# Design review: a minibinder for an Mth938-like protein

A methionine on one of the target's strands lies at the heart of this site, among aromatic side chains and beside a proline-rich loop. The target is an Mth938-like domain-containing protein from Hyphomicrobiales, possibly a single domain of it.

Target sequence: MPTDAHEPKCPGFLPGAHAIDGYGSGGFRFGGMSHRGSILALPSGVYAWSALEPADITAASLGQLFAEERGLIEHVLIGVGVAMGSLDAELKRRLNAAGIRAEPMQTGAAARTYNILLGEKRRVAAALLAVP

Starting 94-residue minibinder: SKEEEAKKTADEIEKALKRIIELAKKGKIKVSKEAKDLARALAFIASFMKSPKELGLEENKKKFKKLVKKLEKIANNKPLKEAVKLAKKLLRLN

Predicted structure:
């Protein structure tokens, strides 16, 4: 298995770790910018995420998360929108194999928890579905 | 058509980023980490400046303008200068 992080699939992203300064109206604020749609907040940067609903939270849609250098992410906070649901079994297996603990919760809670843990310099990522 | 031109220009910025990264990997140009990060951020933000109706356009324009100025100061080769030119064009279209 390659131990190097995959090169980002998207040509652009906002480099670096950023706190989530706001959410709602179908988007997020971070790093002095506004983003419409779901996001992945990763150690390498904040990326647009194609997931629109909980069923889209899969290992495939989280490809950029798995491209991060091994060991940089201990926990991933997964904002599942305004409802709760179980995580895909394949996703759970892939995260466990990568040493990553998944923490599903409502998007707002995920963003706030992510900010706290990021401020404590914990090894965290966030995968956040956009909410109204 | 100003909106169409903005969409086209944003796409061109993404293509310029890909070219910069490819040329740097091949050793054909030298690109600092700072310049690479600025180009990545510009391409990303440009994707949210394609229409006057985009969420947070004014905030995104301010960030974009600041980053364009930073990249311009360190753009020392043709691919980087082309990215700056395209970014300035997008600012004029918005």
């Amino acid at each position: 298995m390659p131990t190097d992080a995959h090169e980002p699939k998207c040509p652009g992203f906002l480099p670096g770790a950023h706190a989530i300064d706001g959410y709602g109206s179908g988007g997020f604020r971070f790093g002095g910018m506004s983003h419409r749609g779901s996001i992945l907040a990763l150690p390498s940067g904040v990326y647009a995420w194609s997931a629109l609903e909980p069923a889209d939270i899969t290992a495939a849609s989280l490809g950029q998360l798995f491209a991060e250098e091994r060991g940089l992410i201990e926990h991933v906070l997964i904002g599942v929108g305004v409802a709760m649901g179980s995580l895909d079994a394949e996703l759970k297996r892939r995260l466990n194999a990568a040493g990553i603990r998944a923490e599903p919760m409502q998007t707002g809670a995920a963003a706030r928890t992510y900010n706290i843990l990021l401020g404590e310099k914990r090894r965290v990522a966030a995968a956040l579905l956009a909410v109204p | 058509s100003k909106e169409e031109e903005a969409k086209k220009t944003a796409d061109e910025i993404e293509k310029a980023l890909k070219r910069i990264i490819e040329l740097a990997k091949k050793g054909k140009i030298k690109v600092s980490k700072e310049a690479k990060d600025l180009a990545r951020a510009l391409a990303f933000i440009a994707s949210f400046m394609k229409s006057p109706k985009e969420l947070g356009l004014e905030e995104n324009k301010k960030k974009f303008k600041k980053l364009v100025k930073k990249l311009e100061k360190i753009a020392n080769n043709k691919p980087l200068k082309e990215a700056v030119k395209l970014a300035k064009k997008l600012l004029r279209l918005n």

Every structure here was predicted and every outcome inferred from those predictions, with nothing measured.

In the starting model, binder F44, I45 and F48 on helix 2 gathered around that methionine, target M33. Helix 3 ran along target G31 to S34, and helix 1 reached target P11. Each candidate carried binder mutations made on the template, meaning the best design at that point.

## 1. F44W

F44W ranked lower than the template. On helix 2, the phenylalanine sat among target G12, F13, L14, F30, M33, H35 and Y47. Tryptophan kept these neighbours, reached target V46 and A48 and hydrogen-bonded to H35, but binder L17 and K18 lost touch with target P11. The larger ring may have shifted the binder at the expense of helix 1.

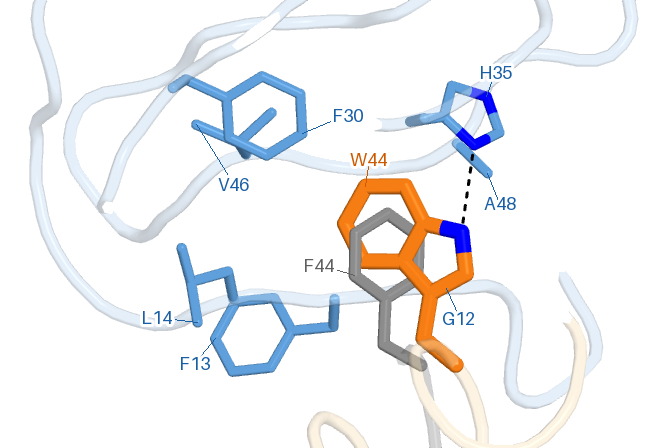
F44W, with the old side chain in gray, the new one in orange, and target residues including F13, F30 and H35 in blue. In every panel, a dashed line is a polar contact in that particular model; only those that persist from model to model count as bonds in the text.

## 2. E59Y and K63R

E59Y with K63R scored far below the template. On helix 3, binder E59 had formed a salt bridge with target R29 and a hydrogen bond with target S34, while binder K63 bonded to the backbone of target G31. The candidate could not be placed reliably. Losing the negative charge is a plausible cause, though the mutations were not separated.

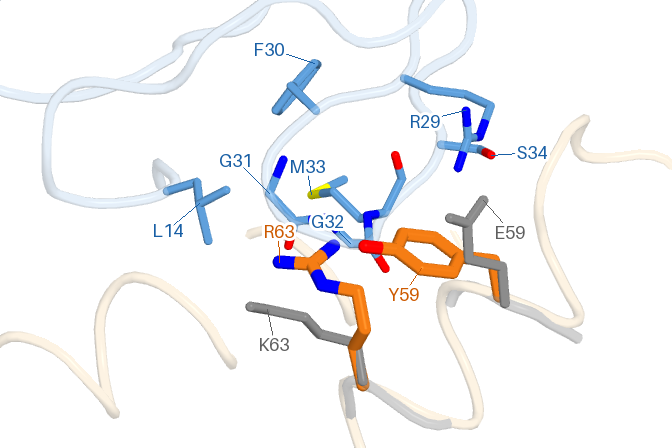
E59Y and K63R laid onto the template's pose, near target R29, G31 and S34.

## 3. F44I

F44I was strongly disfavored by the calculation, and no dependable binding mode emerged. Isoleucine is hydrophobic but short and branched, and probably could not span the pocket between target F13, M33 and Y47. Together with the tryptophan result, this suggested a preference for a ring of phenylalanine's size.

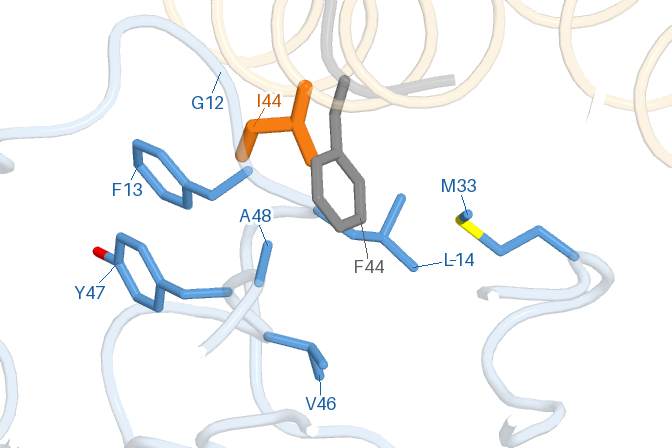
F44I laid onto the template's pose, among target F13, L14, M33 and Y47.

## 4. F48Y and K63A

The pair F48Y and K63A underperformed badly in silico, leaving the binder's position uncertain. Tyrosine added a hydroxyl to a helix 2 ring that had rested against target M33 and H35, and alanine removed the side chain that had reached target G31. Either could have been responsible.

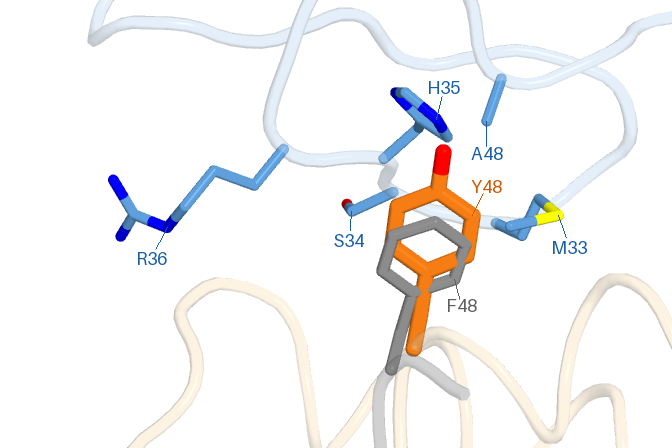
F48Y overlaid on the template's pose, beside target M33, H35 and R36.

## 5. L55R and E59Y

L55R with E59Y was predicted to destabilize the complex severely. Binder L55, in the loop before helix 3, had leaned on target R36, where an arginine could meet charge repulsion. E59Y again removed the acidic partner of target R29. Without a trustworthy model, both explanations remained inferences.

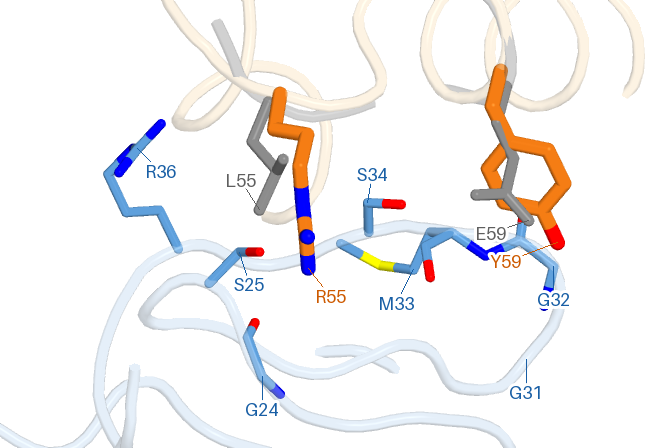
L55R and E59Y overlaid on the template's pose, near target M33, S34 and R36.

## 6. K63V

K63V ranked far lower and gave no settled arrangement. Lysine had stretched along target G31 and G32, hydrogen-bonding to the G31 backbone. Valine lacks both the reach and the amino group, and it suits helices less well, any of which might explain the drop.

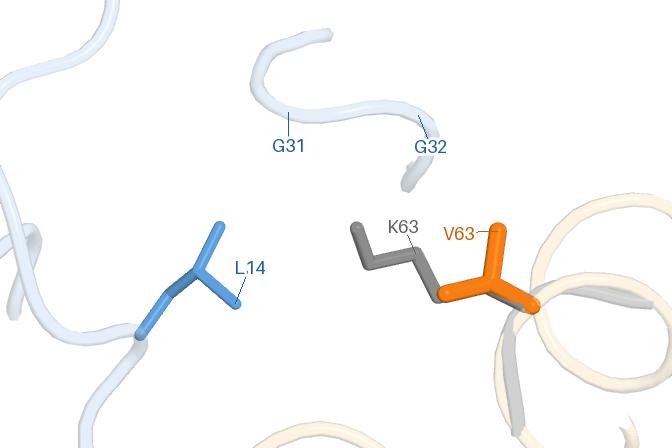
K63V laid onto the template's pose, facing target L14, G31 and G32.

## 7. D37E and F48L

The calculation heavily disfavored D37E with F48L, and the docking was unreliable. On helix 2, binder D37 had touched target P15, and glutamate kept its charge on a longer chain. Leucine took away the flat ring that had covered target M33 and H35. The cost could not be assigned to either mutation.

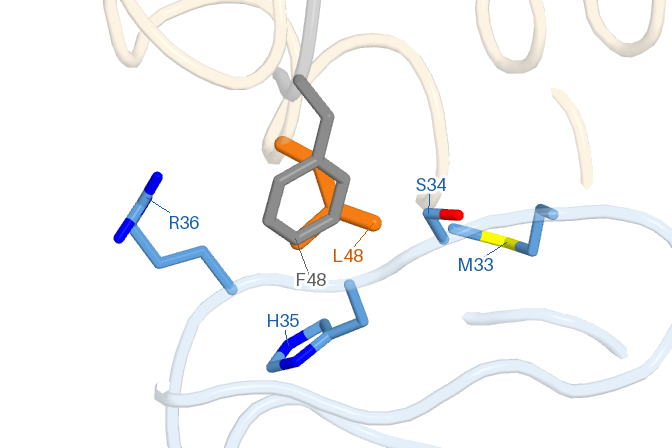
F48L superimposed on the template's pose, beside target M33 and H35.

## 8. F48K

F48K scored far below the template, with a placement too uncertain to interpret. It put a flexible, charged side chain where an aromatic ring had lain against target M33 and H35. That largely nonpolar contact probably offered little to repay the cost of pulling lysine out of water.

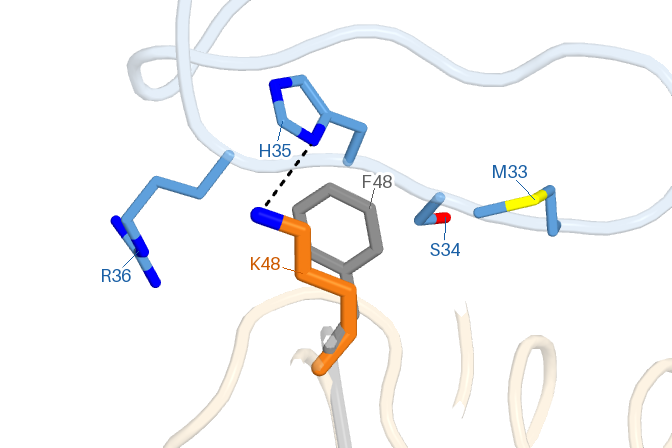
F48K with target M33, S34, H35 and R36.

## 9. L55Y

L55Y fell far lower in the ranking, and no convincing complex was modelled. Tyrosine can stack on arginine, so the leucine's old contact with target R36 did not explain this result. The binder loop may have lacked room for a ring.

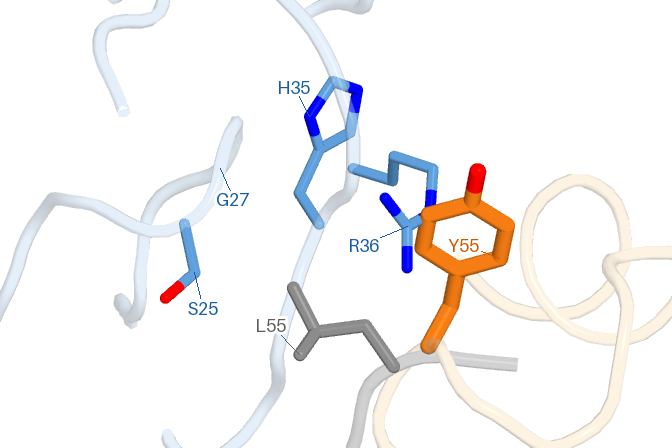
L55Y laid onto the template's pose, near target S25, H35 and R36.

## 10. K18H and L55K

Together, K18H and L55K greatly underperformed in silico and produced no clear orientation. Binder K18 on helix 1 had rested on target P11, a contact that histidine may have altered. Lysine at binder position 55 would have brought positive charge toward target R36, although its effect was not isolated.

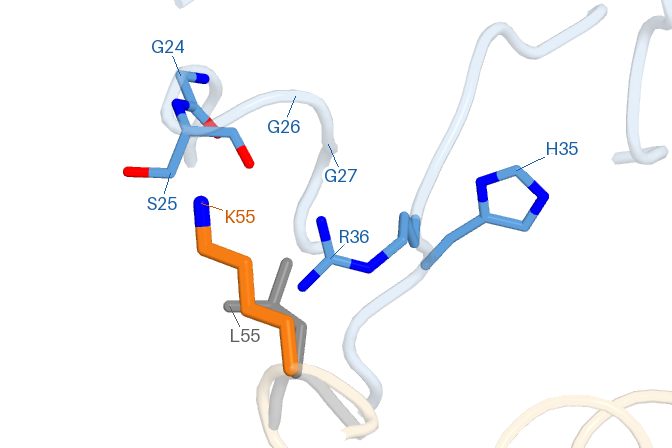
L55K overlaid on the template's pose, near target S25, G27 and R36.

## 11. F48I

F48I was predicted to destabilize the complex sharply, and its contacts could not be trusted. Since isoleucine kept the position nonpolar, hydrophobicity alone appeared insufficient. Target M33 and H35 seemed to call for the shape and reach of phenylalanine.

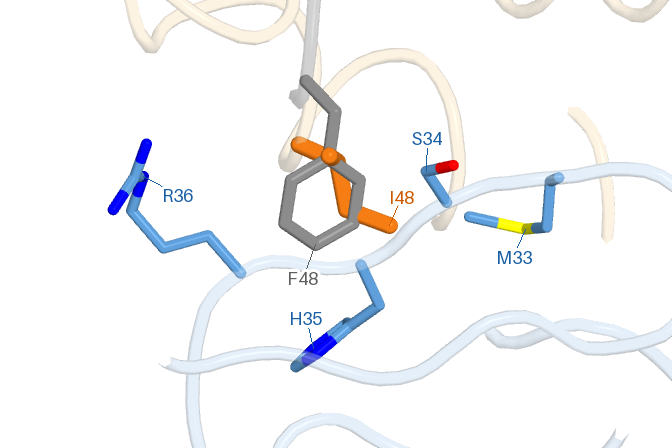
F48I superimposed on the template's pose, beside target M33 and H35.

## 12. E59D

E59D ranked far below the template, with no well-defined binding geometry. Aspartate preserved the charge but was one methylene shorter. It may have been unable to reach target R29 and S34 together, and it is also a poorer helix former.

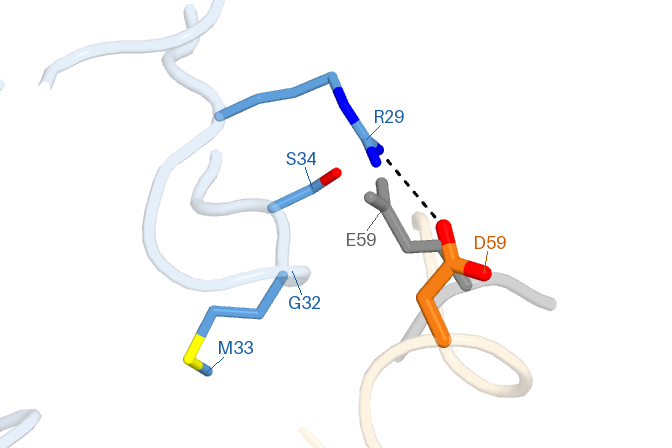
E59D with target R29, G32, M33 and S34.

## 13. L55F and N60D

L55F with N60D was strongly disfavored by the calculation, leaving the interface unresolved. Binder N60 on helix 3 had hydrogen-bonded to the backbone of target S34. If its amide was the donor, aspartate could not have replaced it. The ring introduced beside target R36 may also have contributed.

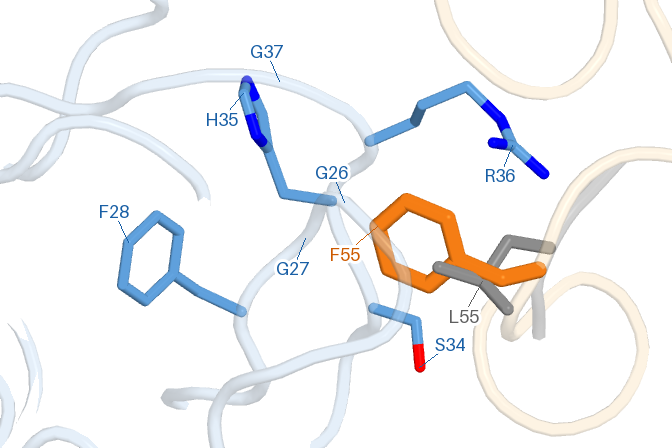
L55F laid onto the template's pose, near target S34, H35 and R36.

## 14. N60W

N60W scored far below the template and could not be positioned with confidence. The small asparagine had fitted against target S34 and bonded to its backbone. A bulky indole probably crowded that strand and forfeited the bond.

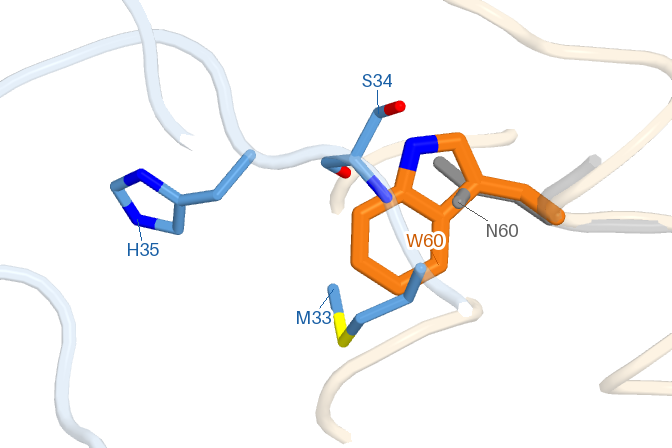
N60W overlaid on the template's pose, against target M33, S34 and H35.

## 15. K18A and R40H

K18A with R40H scored far above the template and became the new one. On helix 2, binder R40 had lain against target F13 and P15. Histidine instead nestled against target P11 and F13 and hydrogen-bonded to the P11 backbone, while its own backbone bonded to that of F13. Binder position 18 exchanged target P11 for K9 and C10.

Elsewhere, binder F48 gained contact with target R36, and binder L17 left target P11. The shorter side chains may have let the target loop settle closer, but the credit belonged to the pair.

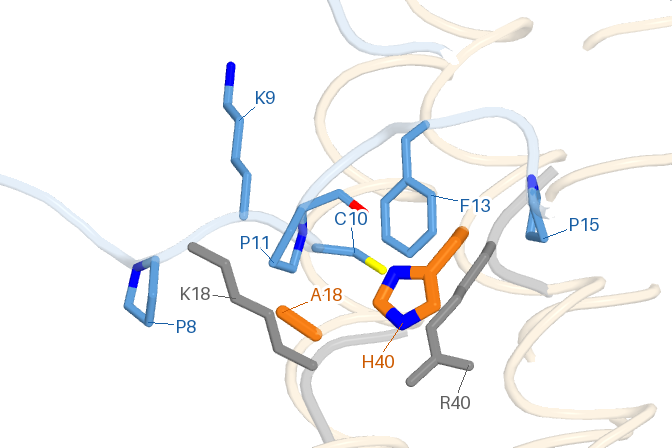
K18A and R40H with target K9, C10, P11 and F13.

## 16. F48K and G56H

F48K with G56H ranked far lower than the new template and yielded no credible placement. Lysine removed the ring that now met target M33, H35 and R36, a change already costly on its own. Binder G56 had only grazed target S34, and replacing this glycine may also have strained the binder's loop.

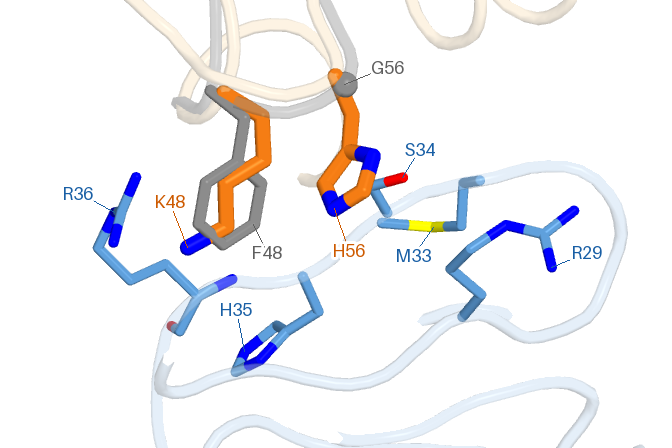
F48K and G56H laid onto the template's pose, near target M33, S34, H35 and R36.

## 17. A41M

A41M underperformed by a wide margin in silico. On helix 2, the alanine's backbone had hydrogen-bonded to that of target F13. Methionine lost this bond and touched target L14 and P15 instead. Binder K63 gained target M33, but binder F48 parted from target M33 and R36. The added bulk appeared to lever the helix out of position.

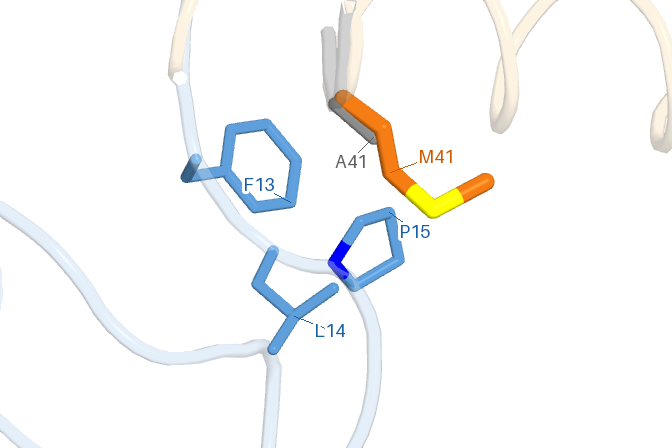
A41M with target F13, L14 and P15.

## 18. S47E

S47E was favored by the calculation and was carried into the template. The serine on helix 2 had no consistent target partner, and glutamate only brushed target K9. Elsewhere, binder R19 gained a salt bridge with target E7, and binder H40 reached target C10. Attraction to the lysine may have helped position the target loop, though direct contact explained little.

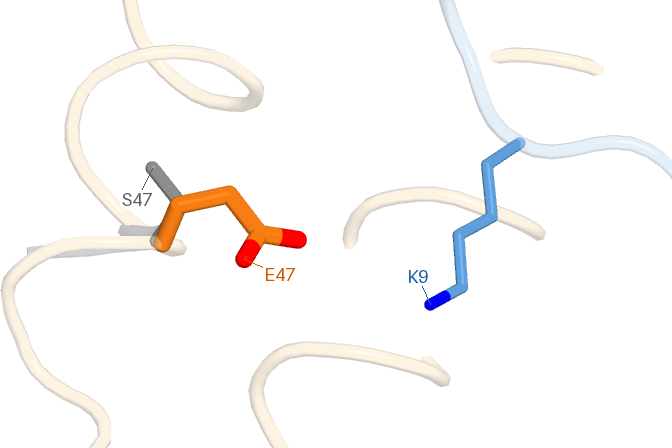
S47E with target K9.

## 19. A18E and A39R

A18E with A39R was predicted to destabilize the complex greatly, and no reliable pose remained. Binder A18 had sat against target K9 and C10, while binder A39 on helix 2 lay at the edge of contact with that cysteine. Either larger, charged side chain could have crowded the target loop.

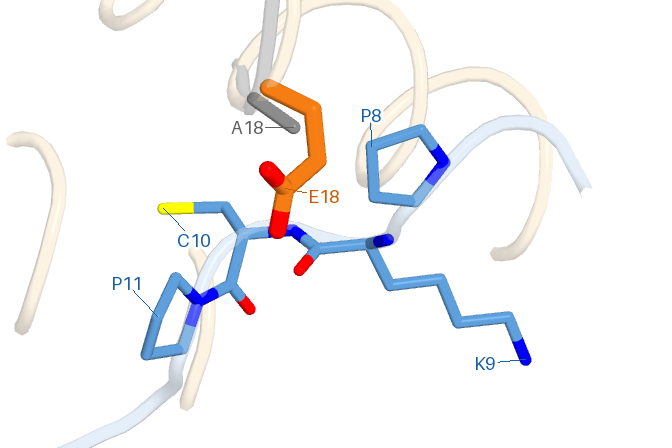
A18E overlaid on the template's pose, near target K9, C10 and P11.

## The final design and what the target wants

The best design was candidate 18, which carried K18A, R40H and S47E. It ranked far above the start, and its interface was predicted with confidence.

Final sequence: SKEEEAKKTADEIEKALARIIELAKKGKIKVSKEAKDLAHALAFIAEFMKSPKELGLEENKKKFKKLVKKLEKIANNKPLKEAVKLAKKLLRLN

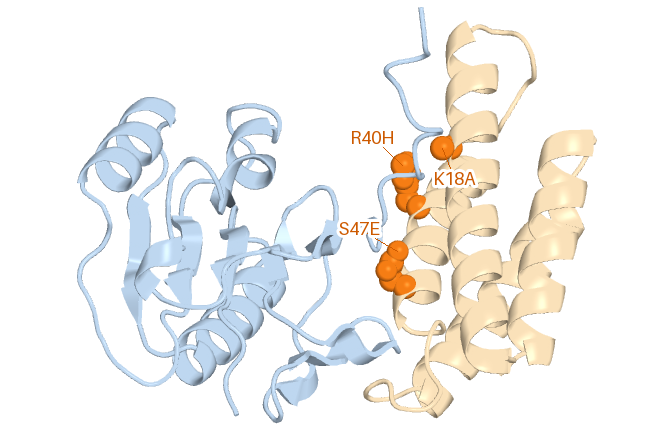
The final complex, with the target in pale blue, the binder in pale orange and the side chains changed by K18A, R40H and S47E as orange spheres.

The predictions favored a core of binder F44, in the pocket lined by target F13, L14, F30, M33 and Y47, and binder F48, across target M33, H35 and R36. Beside it they favored polar side chains of the proper length: binder E59 for target R29 and S34, binder N60 for the backbone of target S34, and binder K63 for that of target G31.

Along the target's E7 to P15 loop, the models preferred close approach and backbone hydrogen bonds, with binder A18 and H40 taken as a pair and a small residue at binder position 41. Complementary charges lined the rim: binder D11 and, more loosely, E47 near target K9, binder R19 at target E7, and binder E54 at target R36.

The calculations argued against replacing either core phenylalanine, shortening binder E59 or K63, and adding bulk at binder positions 41 and 60. Binder L55 was best left alone, even though it made no steady contact in the final model. On the weaker evidence of paired mutations, the predictions also discouraged positive charge at binder position 55 and large, charged side chains at binder positions 18 and 39, next to target C10.